The target is a GNAT family N-acetyltransferase from Listeria. The binding site spans a group of its strands, where hydrophobic side chains lie among charged ones, along with neighboring loops and helices. The starting binder has 76 residues.

Target sequence: MLKKVDTKYFPLILTSLLSSATFHPLKALELYNNNNSCTLYTTPENNGLIGVRMSRNYCEILHIAVSPSFQERGIASLMIQQIINLNSSIEIIIVETDSEAVIFYEKFGFRSIKLPSKYPNVTRFFCVYNLKNT

Starting binder: MRRDDDDDDDLSEEEREYLILLYLIEFLFEFPFSFSSKERKKFISSLENRIKSLPDIGSPRWSSLLRYLERAERKR

Predicted starting complex, target first:
């Protein structure tokens, strides 16, 4: 279902999605191009994007985005589930996120801790999903 | 949904790994009873194996993570 994105020859149709997932899309592409452990995926419809880093038994979500007109339809949840299905070795999924997205991750089943604040009025969370004990 | 913070310096992969493991141990302190005893043991064992598999296992900071993990295991 998910398809890998060729980050060396990045499809222009995905530019808006990547820019909504990161303030530094070129730096993000460089990350995927320079690290075999990092993979960027898109949906067949090109309406969702999920980038992950695999490290033995844990998976870090680096980027996730859904096109605005397709939000609220469970696409982000489906992408995470498809990552799980593609990688039977995953025991733990981790993500660092903001106060808006943490609600989504908690509804999916992640548990969150609040990280020390680097800036006033900016709150970051570290979220963990443990697959071995679900 | 998620946006990277553009003021993160270029963390090495080693520094990034250290922070991830530190945050996972902090997670154990925050949620000491959110896992069953079996689930908690498996989670701690996975973290311990991860730290012990690092090439610098003898370095003071990795030893400090192992000691921190041991304290988190005893918290109830």
């Amino acid at each position: 279902m998910l398809k890998k994105v060729d980050t060396k020859y990045f499809p222009l149709i995905l530019t808006s999605l990547l820019s909504s997932a990161t303030f530094h899309p070129l730096k993000a592409l460089e990350l995927y191009n320079n690290n075999n452990s990092c993979t960027l995926y898109t949906t067949p419809e090109n309406n969702g994007l999920i980038g992950v880093r695999m490290s033995r038994n844990y998976c870090e979500i680096l980027h996730i985005a859904v096109s605005p007109s397709f939000q609220e339809r469970g696409i982000a949840s489906l992408m995470i589930q498809q990552i799980i299905n593609l990688n039977s070795s995953i025991e733990i999924i981790i993500v660092e996120t903001d106060s808006e997205a943490v609600i989504f991750y908690e509804k999916f089943g992640f548990r969150s801790i609040k990280l020390p604040s680097k800036y006033p009025n900016v709150t970051r969370f570290f979220c963990v999903y443990n697959l071995k004990n679900t | 949904m998620r946006r990277d913070d553009d003021d993160d310096d270029d963390l090495s992969e080693e520094e990034r790994e250290y922070l991830i493991l530190l945050y996972l141990i902090e997670f154990l302190f925050e949620f000491p009873f959110s896992f069953s005893s079996k689930e908690r043991k498996k989670f701690i064992s996975s973290l311990e194996n991860r730290i012990k598999s690092l090439p610098d296992i003898g370095s003071p900071r990795w030893s400090s993570l192992l000691r921190y993990l041991e304290r988190a295991e005893r918290k109830r």

All structures and binding outcomes here are computational estimates, and none has been measured. Each variant is built on and compared with the baseline, the best design up to that point.

## Variant 1: D7E, Y23L, S34N

Binder D7 hydrogen-bonds to target Y119, Y23 in the first helix packs against target L115 and F126, and loop residue S34 grazes target R111. With these edits in place, the binder is predicted to underperform the baseline, which stays. E7 forms a salt bridge with target K118, N34 rests on R111, and L23 keeps the tyrosine's partners. Leucine may cover them less well, but the three effects cannot be separated.

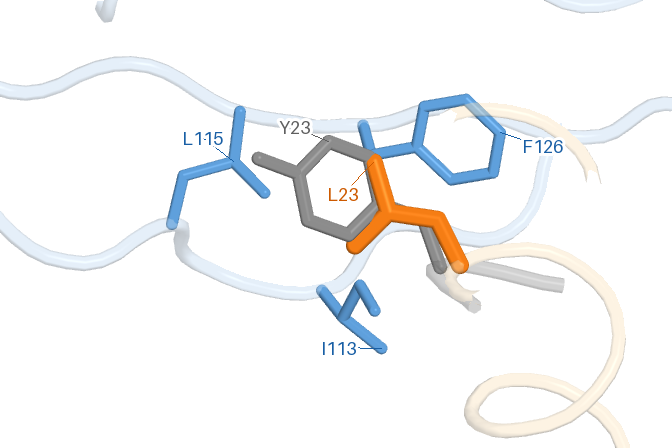
Y23L beside target I113, L115 and F126, with the old side chain gray, the new one orange and target residues blue. Here and below, any dashes link polar atoms that lie close in one sampled model; the text follows the consensus of the predictions, so the two can differ.

## Variant 2: R2N, E26R

Binder R2 hydrogen-bonds to the backbone of target L62 and E96 but lies near the like-charged target R124, while E26 hardly reaches target I113. In this variant, the predicted bond with the target is stronger, and both edits carry forward. N2 has no stable contact, whereas R26 packs against I113 and hydrogen-bonds to the target K114 backbone. Relieved repulsion, arginine's longer reach, or both could account for the gain.

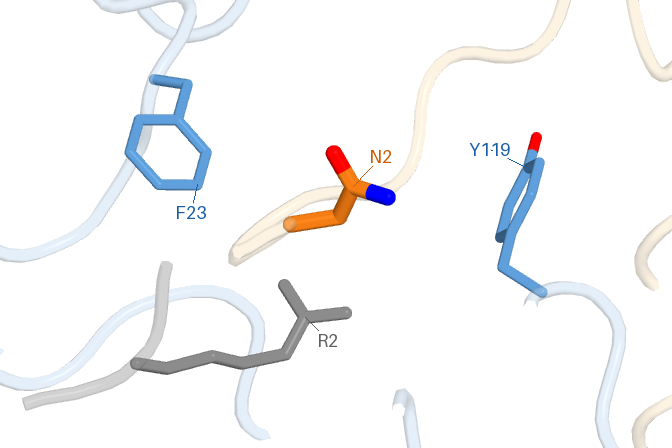
R2N near target F23 and Y119, with the old binder laid onto the new pose.

## Variant 3: D7E, Y23F, R26L

Binder D7 contacts target Y119, Y23 lies on target L115 and F126, and R26 engages target I113 and K114. Predicted binding is far worse than the baseline's, and the edits are dropped. No reliable pose emerges, so contacts cannot explain the loss.

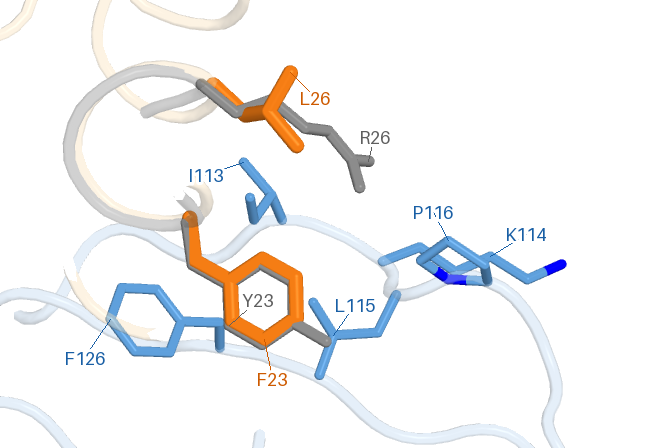
Y23F and R26L with target I113, K114, L115, P116 and F126.

## Variant 4: R3Q, K42A

Binder R3 lies along target S19 to F23, and K42 in the second helix pairs with target E91 near the like-charged target K132. This form is predicted to grip the target about as tightly as the baseline, which is retained. Q3 moves to target I64 and Y105, and A42 makes no lasting contact. Neither original side chain appears essential.

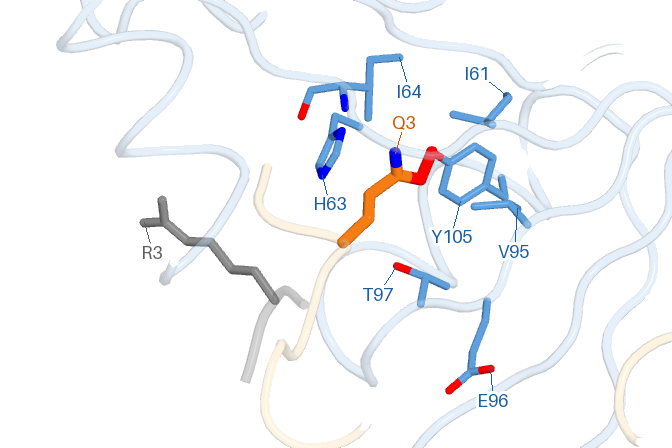
R3Q near target I64, E96 and Y105, with the old binder laid onto the new pose.

## Variant 5: S34F

Binder S34 offers only a backbone hydrogen bond to target N133. The computed call on S34F is better binding, and it joins the baseline. F34 packs against target R111, V128, Y129 and N130, and its backbone bonds to N130. The ring probably fills a surface that serine leaves uncovered.

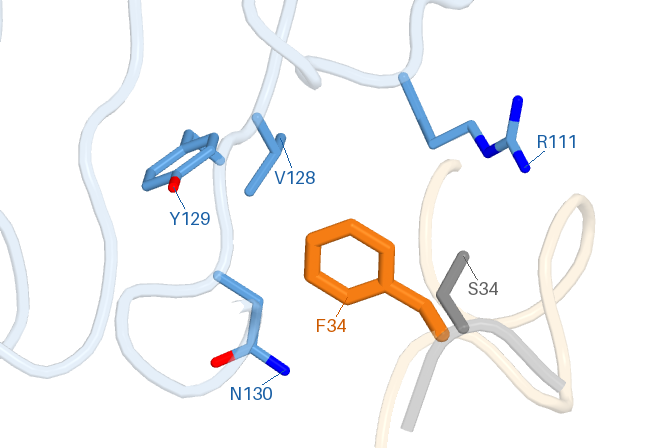
S34F with target R111, V128, Y129 and N130.

## Variant 6: F43K

Binder F43, in the second helix, rests on target I92. For the F43K variant, predicted binding deteriorates sharply, so phenylalanine stays. K43 forms a salt bridge with target E91 but leaves I92. An exposed charge pair apparently cannot replace this hydrophobic packing.

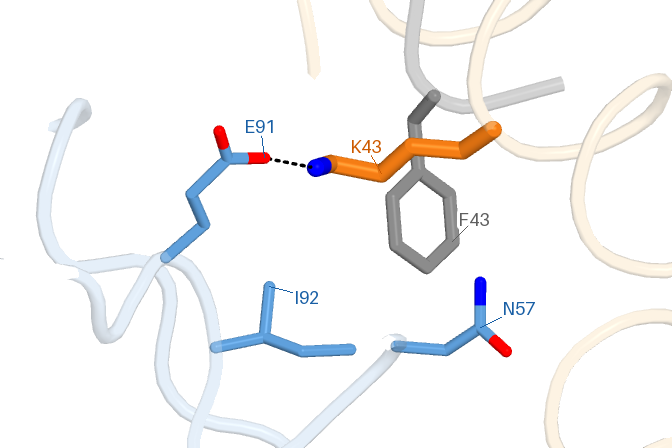
F43K with target N57, E91 and I92.

## Variant 7: K42R

In the current baseline, binder K42 only brushes target E91. With K42R in place, the binder is predicted to roughly match the baseline, and the edit is not kept. R42 sits near the like-charged target K132. Together with the earlier alanine variant, this suggests that position 42 contributes little.

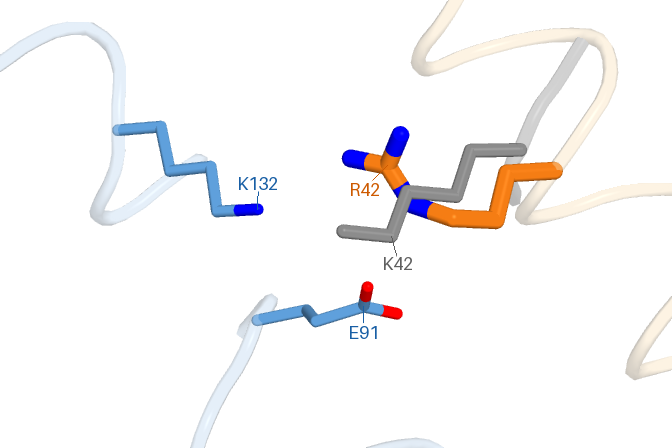
K42R with target E91 and K132.

## Variant 8: F35V

Binder loop residue F35 packs against target I92 and N130. In the F35V variant, the modelled bond is much weaker, and the baseline stands. V35 touches target N133 instead, and neighboring binder F34 loses its contact with target Y129 and its backbone bond to N130. Valine is probably too short to reach I92 and seat the loop.

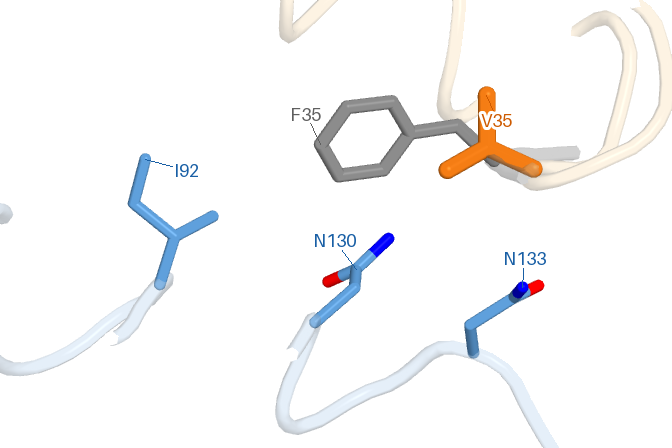
F35V with target I92, N130 and N133.

## Variant 9: R16N, F35Y, R50T

Binder R16 pairs with target E60 near target R53, F35 lies on target I92 and N130, and R50 hydrogen-bonds to target S55 and N57 while packing against target Y58. The comparison predicts far worse binding, and the baseline is unchanged. N16 and T50 scarcely reach the target, and Y35 keeps N130 but loses I92. Any of these losses could contribute.

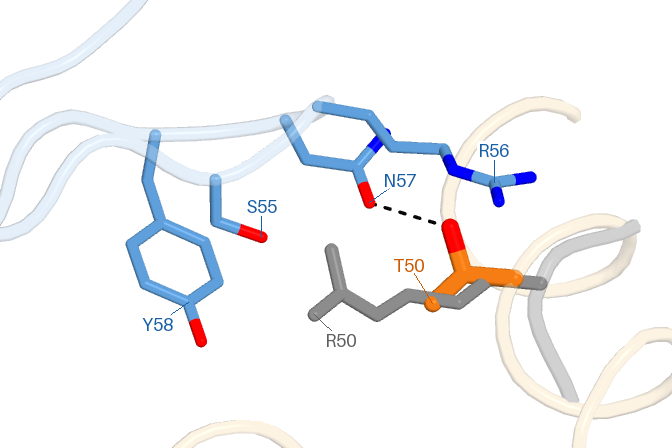
R50T with target S55, R56, N57 and Y58.

## Variant 10: D8S, E13Y, E39F

Binder D8 and E39 form salt bridges with target K118 and K132, respectively, and E13 grazes target R53. This form is expected to grip about as tightly as the baseline and is not adopted. S8 loses contact, Y13 remains marginal, and F39 packs against target E91, I92 and K132. The salt bridges may matter little, or the new packing may offset their loss.

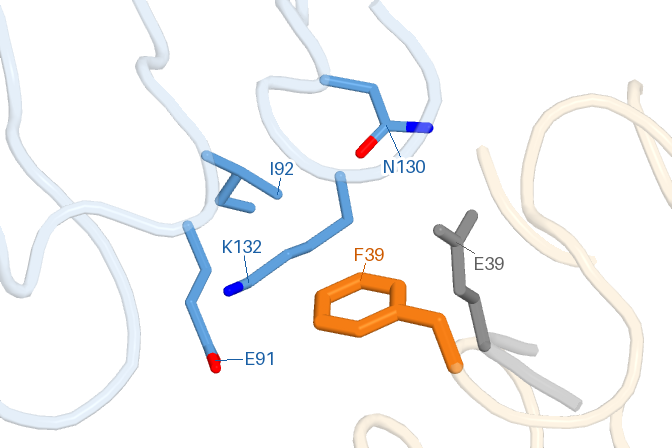
E39F with target E91, I92, N130 and K132.

## Variant 11: L24F, F34I

Binder L24 touches target F126, and F34 covers target R111 and V128 to N130. The computed call is far worse binding, so neither edit is kept. F24 adds target Y58, I92 and I94, but binder I20 loses I94, and I34 packs against R111 alone. Crowding at 24 and loss of the ring at 34 are both plausible causes.

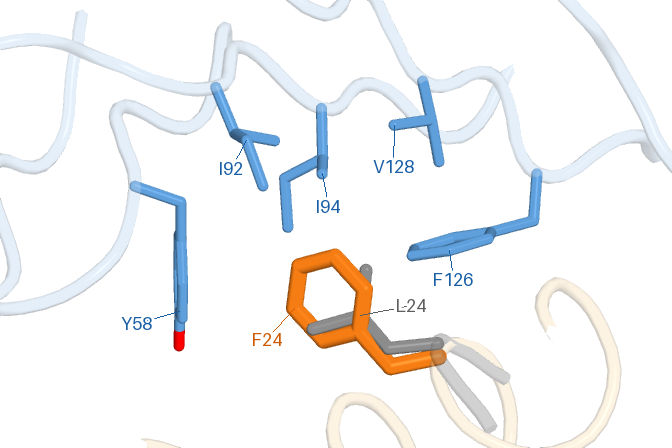
L24F with target Y58, I92, I94, F126 and V128.

## Variant 12: Y23H, F43Y

Binder Y23 lies on target L115 and F126, and F43 on target I92. For this variant, predicted binding deteriorates greatly, and the baseline remains. Both new rings keep the same partners, so their contacts do not explain the result. Greater polarity at either hydrophobic patch may be costly.

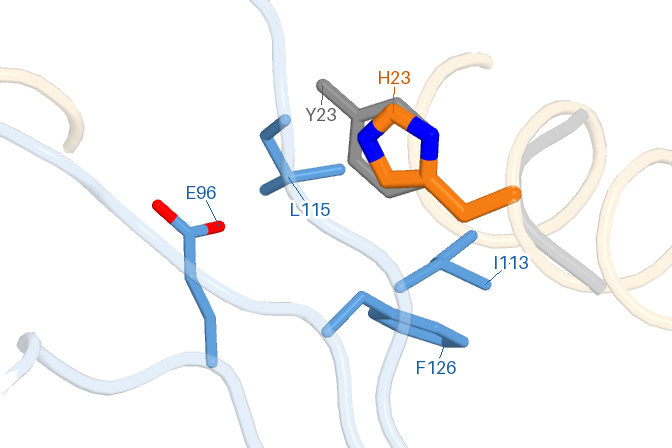
Y23H with target E96, I113, L115 and F126.

## Variant 13: R16V, E39D, S53A

Binder R16 and E39 pair with target E60 and K132, respectively, and binder S53 skims target R56. With these edits in place, the binder is predicted to underperform the baseline, and they are discarded. Both salt bridges disappear, and A53 has no stable contact. Since E39 was replaced earlier without net cost, R16 is the likelier cause, though it is not isolated.

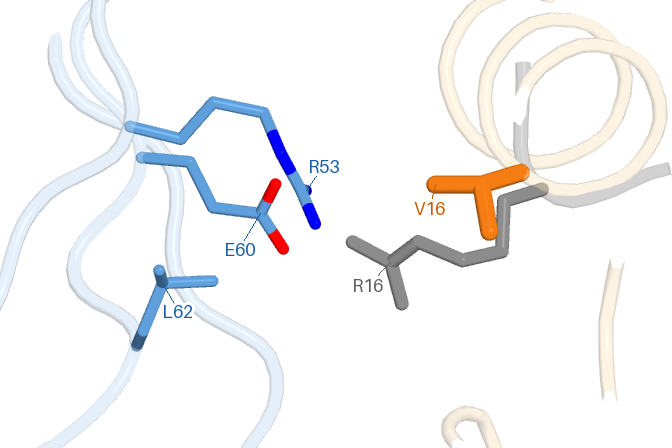
R16V with target R53, E60 and L62.

## Variant 14: R3Y, I20V, L24A

Binder R3 contacts target S19, S20 and F23, I20 packs against target Y58 and I94, and L24 touches target F126. In this variant, the predicted bond is stronger, and all three edits enter the baseline. The pose shifts: Y3 grazes target I64, V20 rests on target E60, and A24 keeps F126. Binder E13 gains target L31, E17 pairs with target R53, and F27 reaches F126. Smaller side chains may let the first helix settle differently, but no single edit can be credited.

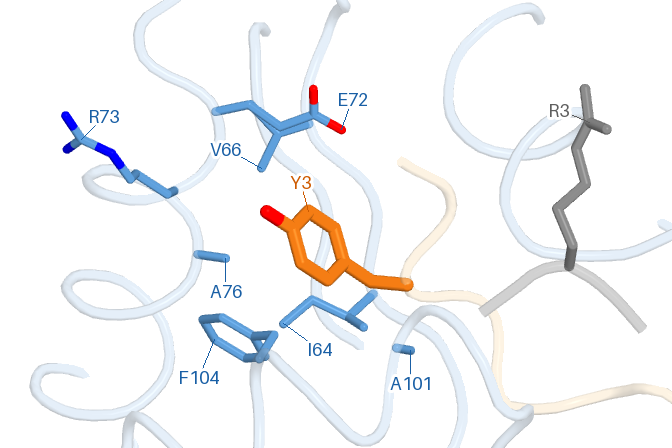
R3Y near target I64, A101 and F104, with the old binder laid onto the new pose.

## Variant 15: D5N, P32R, S46I

The binder D5 backbone bonds to target R124, P32 has no stable target contact, and S46 hydrogen-bonds to target N57 and touches target Y58. Predicted binding is far worse than the baseline's, and the edits are set aside. Without a dependable pose, the cause remains unclear.

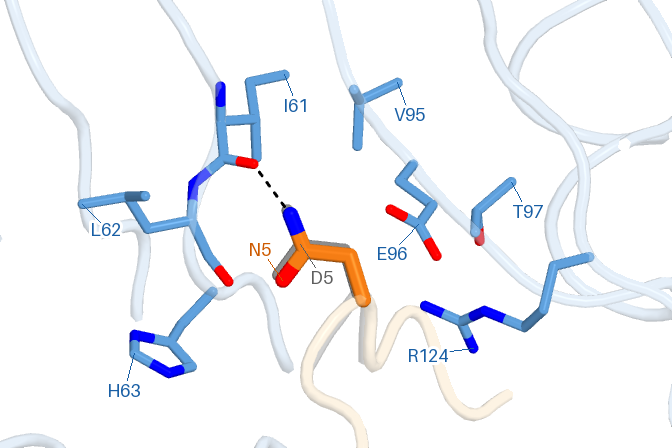
D5N with target L62, H63, E96 and R124.

## Variant 16: Y23R

Binder Y23 still packs against target L115 and F126. The Y23R form is predicted to grip much less tightly, so tyrosine stays. R23 keeps L115 and gains a salt bridge with target E96, but both it and binder F27 lose F126. The charge pair probably fails to repay the lost aromatic packing.

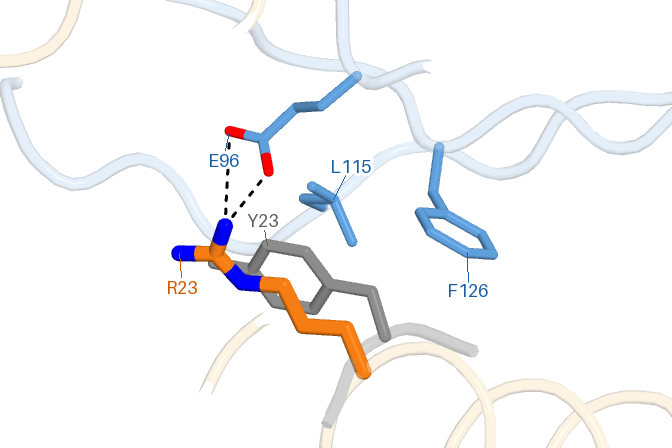
Y23R with target E96, L115 and F126.

## Variant 17: D9L, S36T

Binder D9 hydrogen-bonds to target H24, while S36 has no lasting target contact. The computed call is essentially no difference, and the baseline is retained. L9 rests on target Y119, and T36 stays unengaged. Both loop positions appear tolerant.

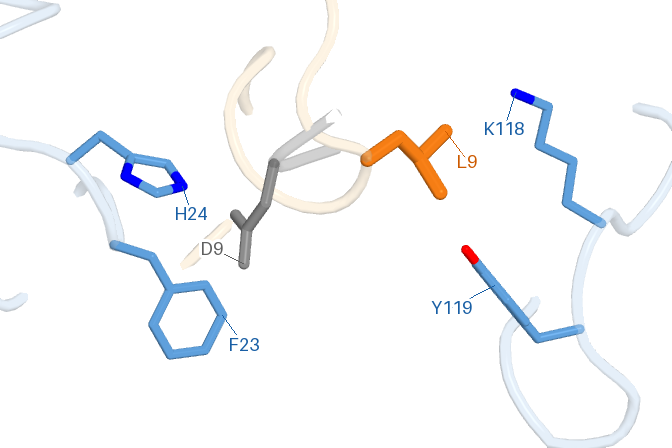
D9L with target F23, H24, K118 and Y119.

## Final design

The best design is variant 14, which carries R2N, R3Y, I20V, L24A, E26R and S34F. It is predicted to bind far better than the starting binder, with a confidently modelled interface.

Final binder: MNYDDDDDDDLSEEEREYLVLLYAIRFLFEFPFFFSSKERKKFISSLENRIKSLPDIGSPRWSSLLRYLERAERKR

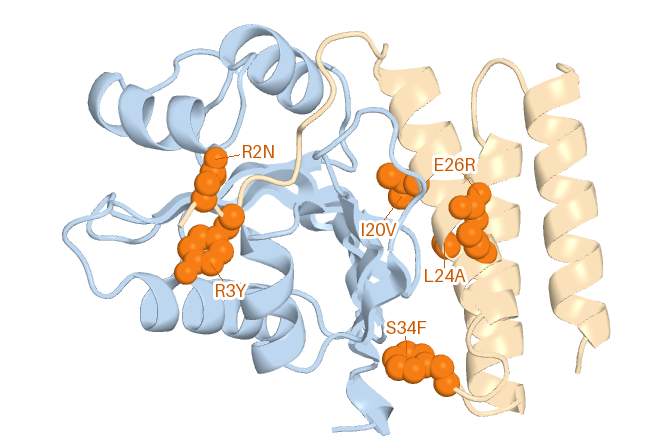
The whole final complex, with the target pale blue, the binder pale orange and side chains that differ from the start as orange spheres.

## What the target wants

The predictions favor aromatic side chains over the target's hydrophobic strand residues. Single edits support binder Y23 on target L115 and F126, F34 on target R111, V128 and N130, and F35 and F43 on target I92. Binder F27 and F31 also cover target R111 and I113, but are untested.

With less certainty, the predictions favor small residues at binder positions 20 and 24, and arginines at 26 and 16, which reach target I113 and E60, respectively. Binder positions 8, 9, 36 and 42 appear permissive.

The changes to avoid are trading a packed ring for a salt bridge, as at binder positions 23 and 43, and shortening the side chain at 35. Even conservative ring swaps at these three positions warrant caution, since each appears only in variants predicted to bind far worse.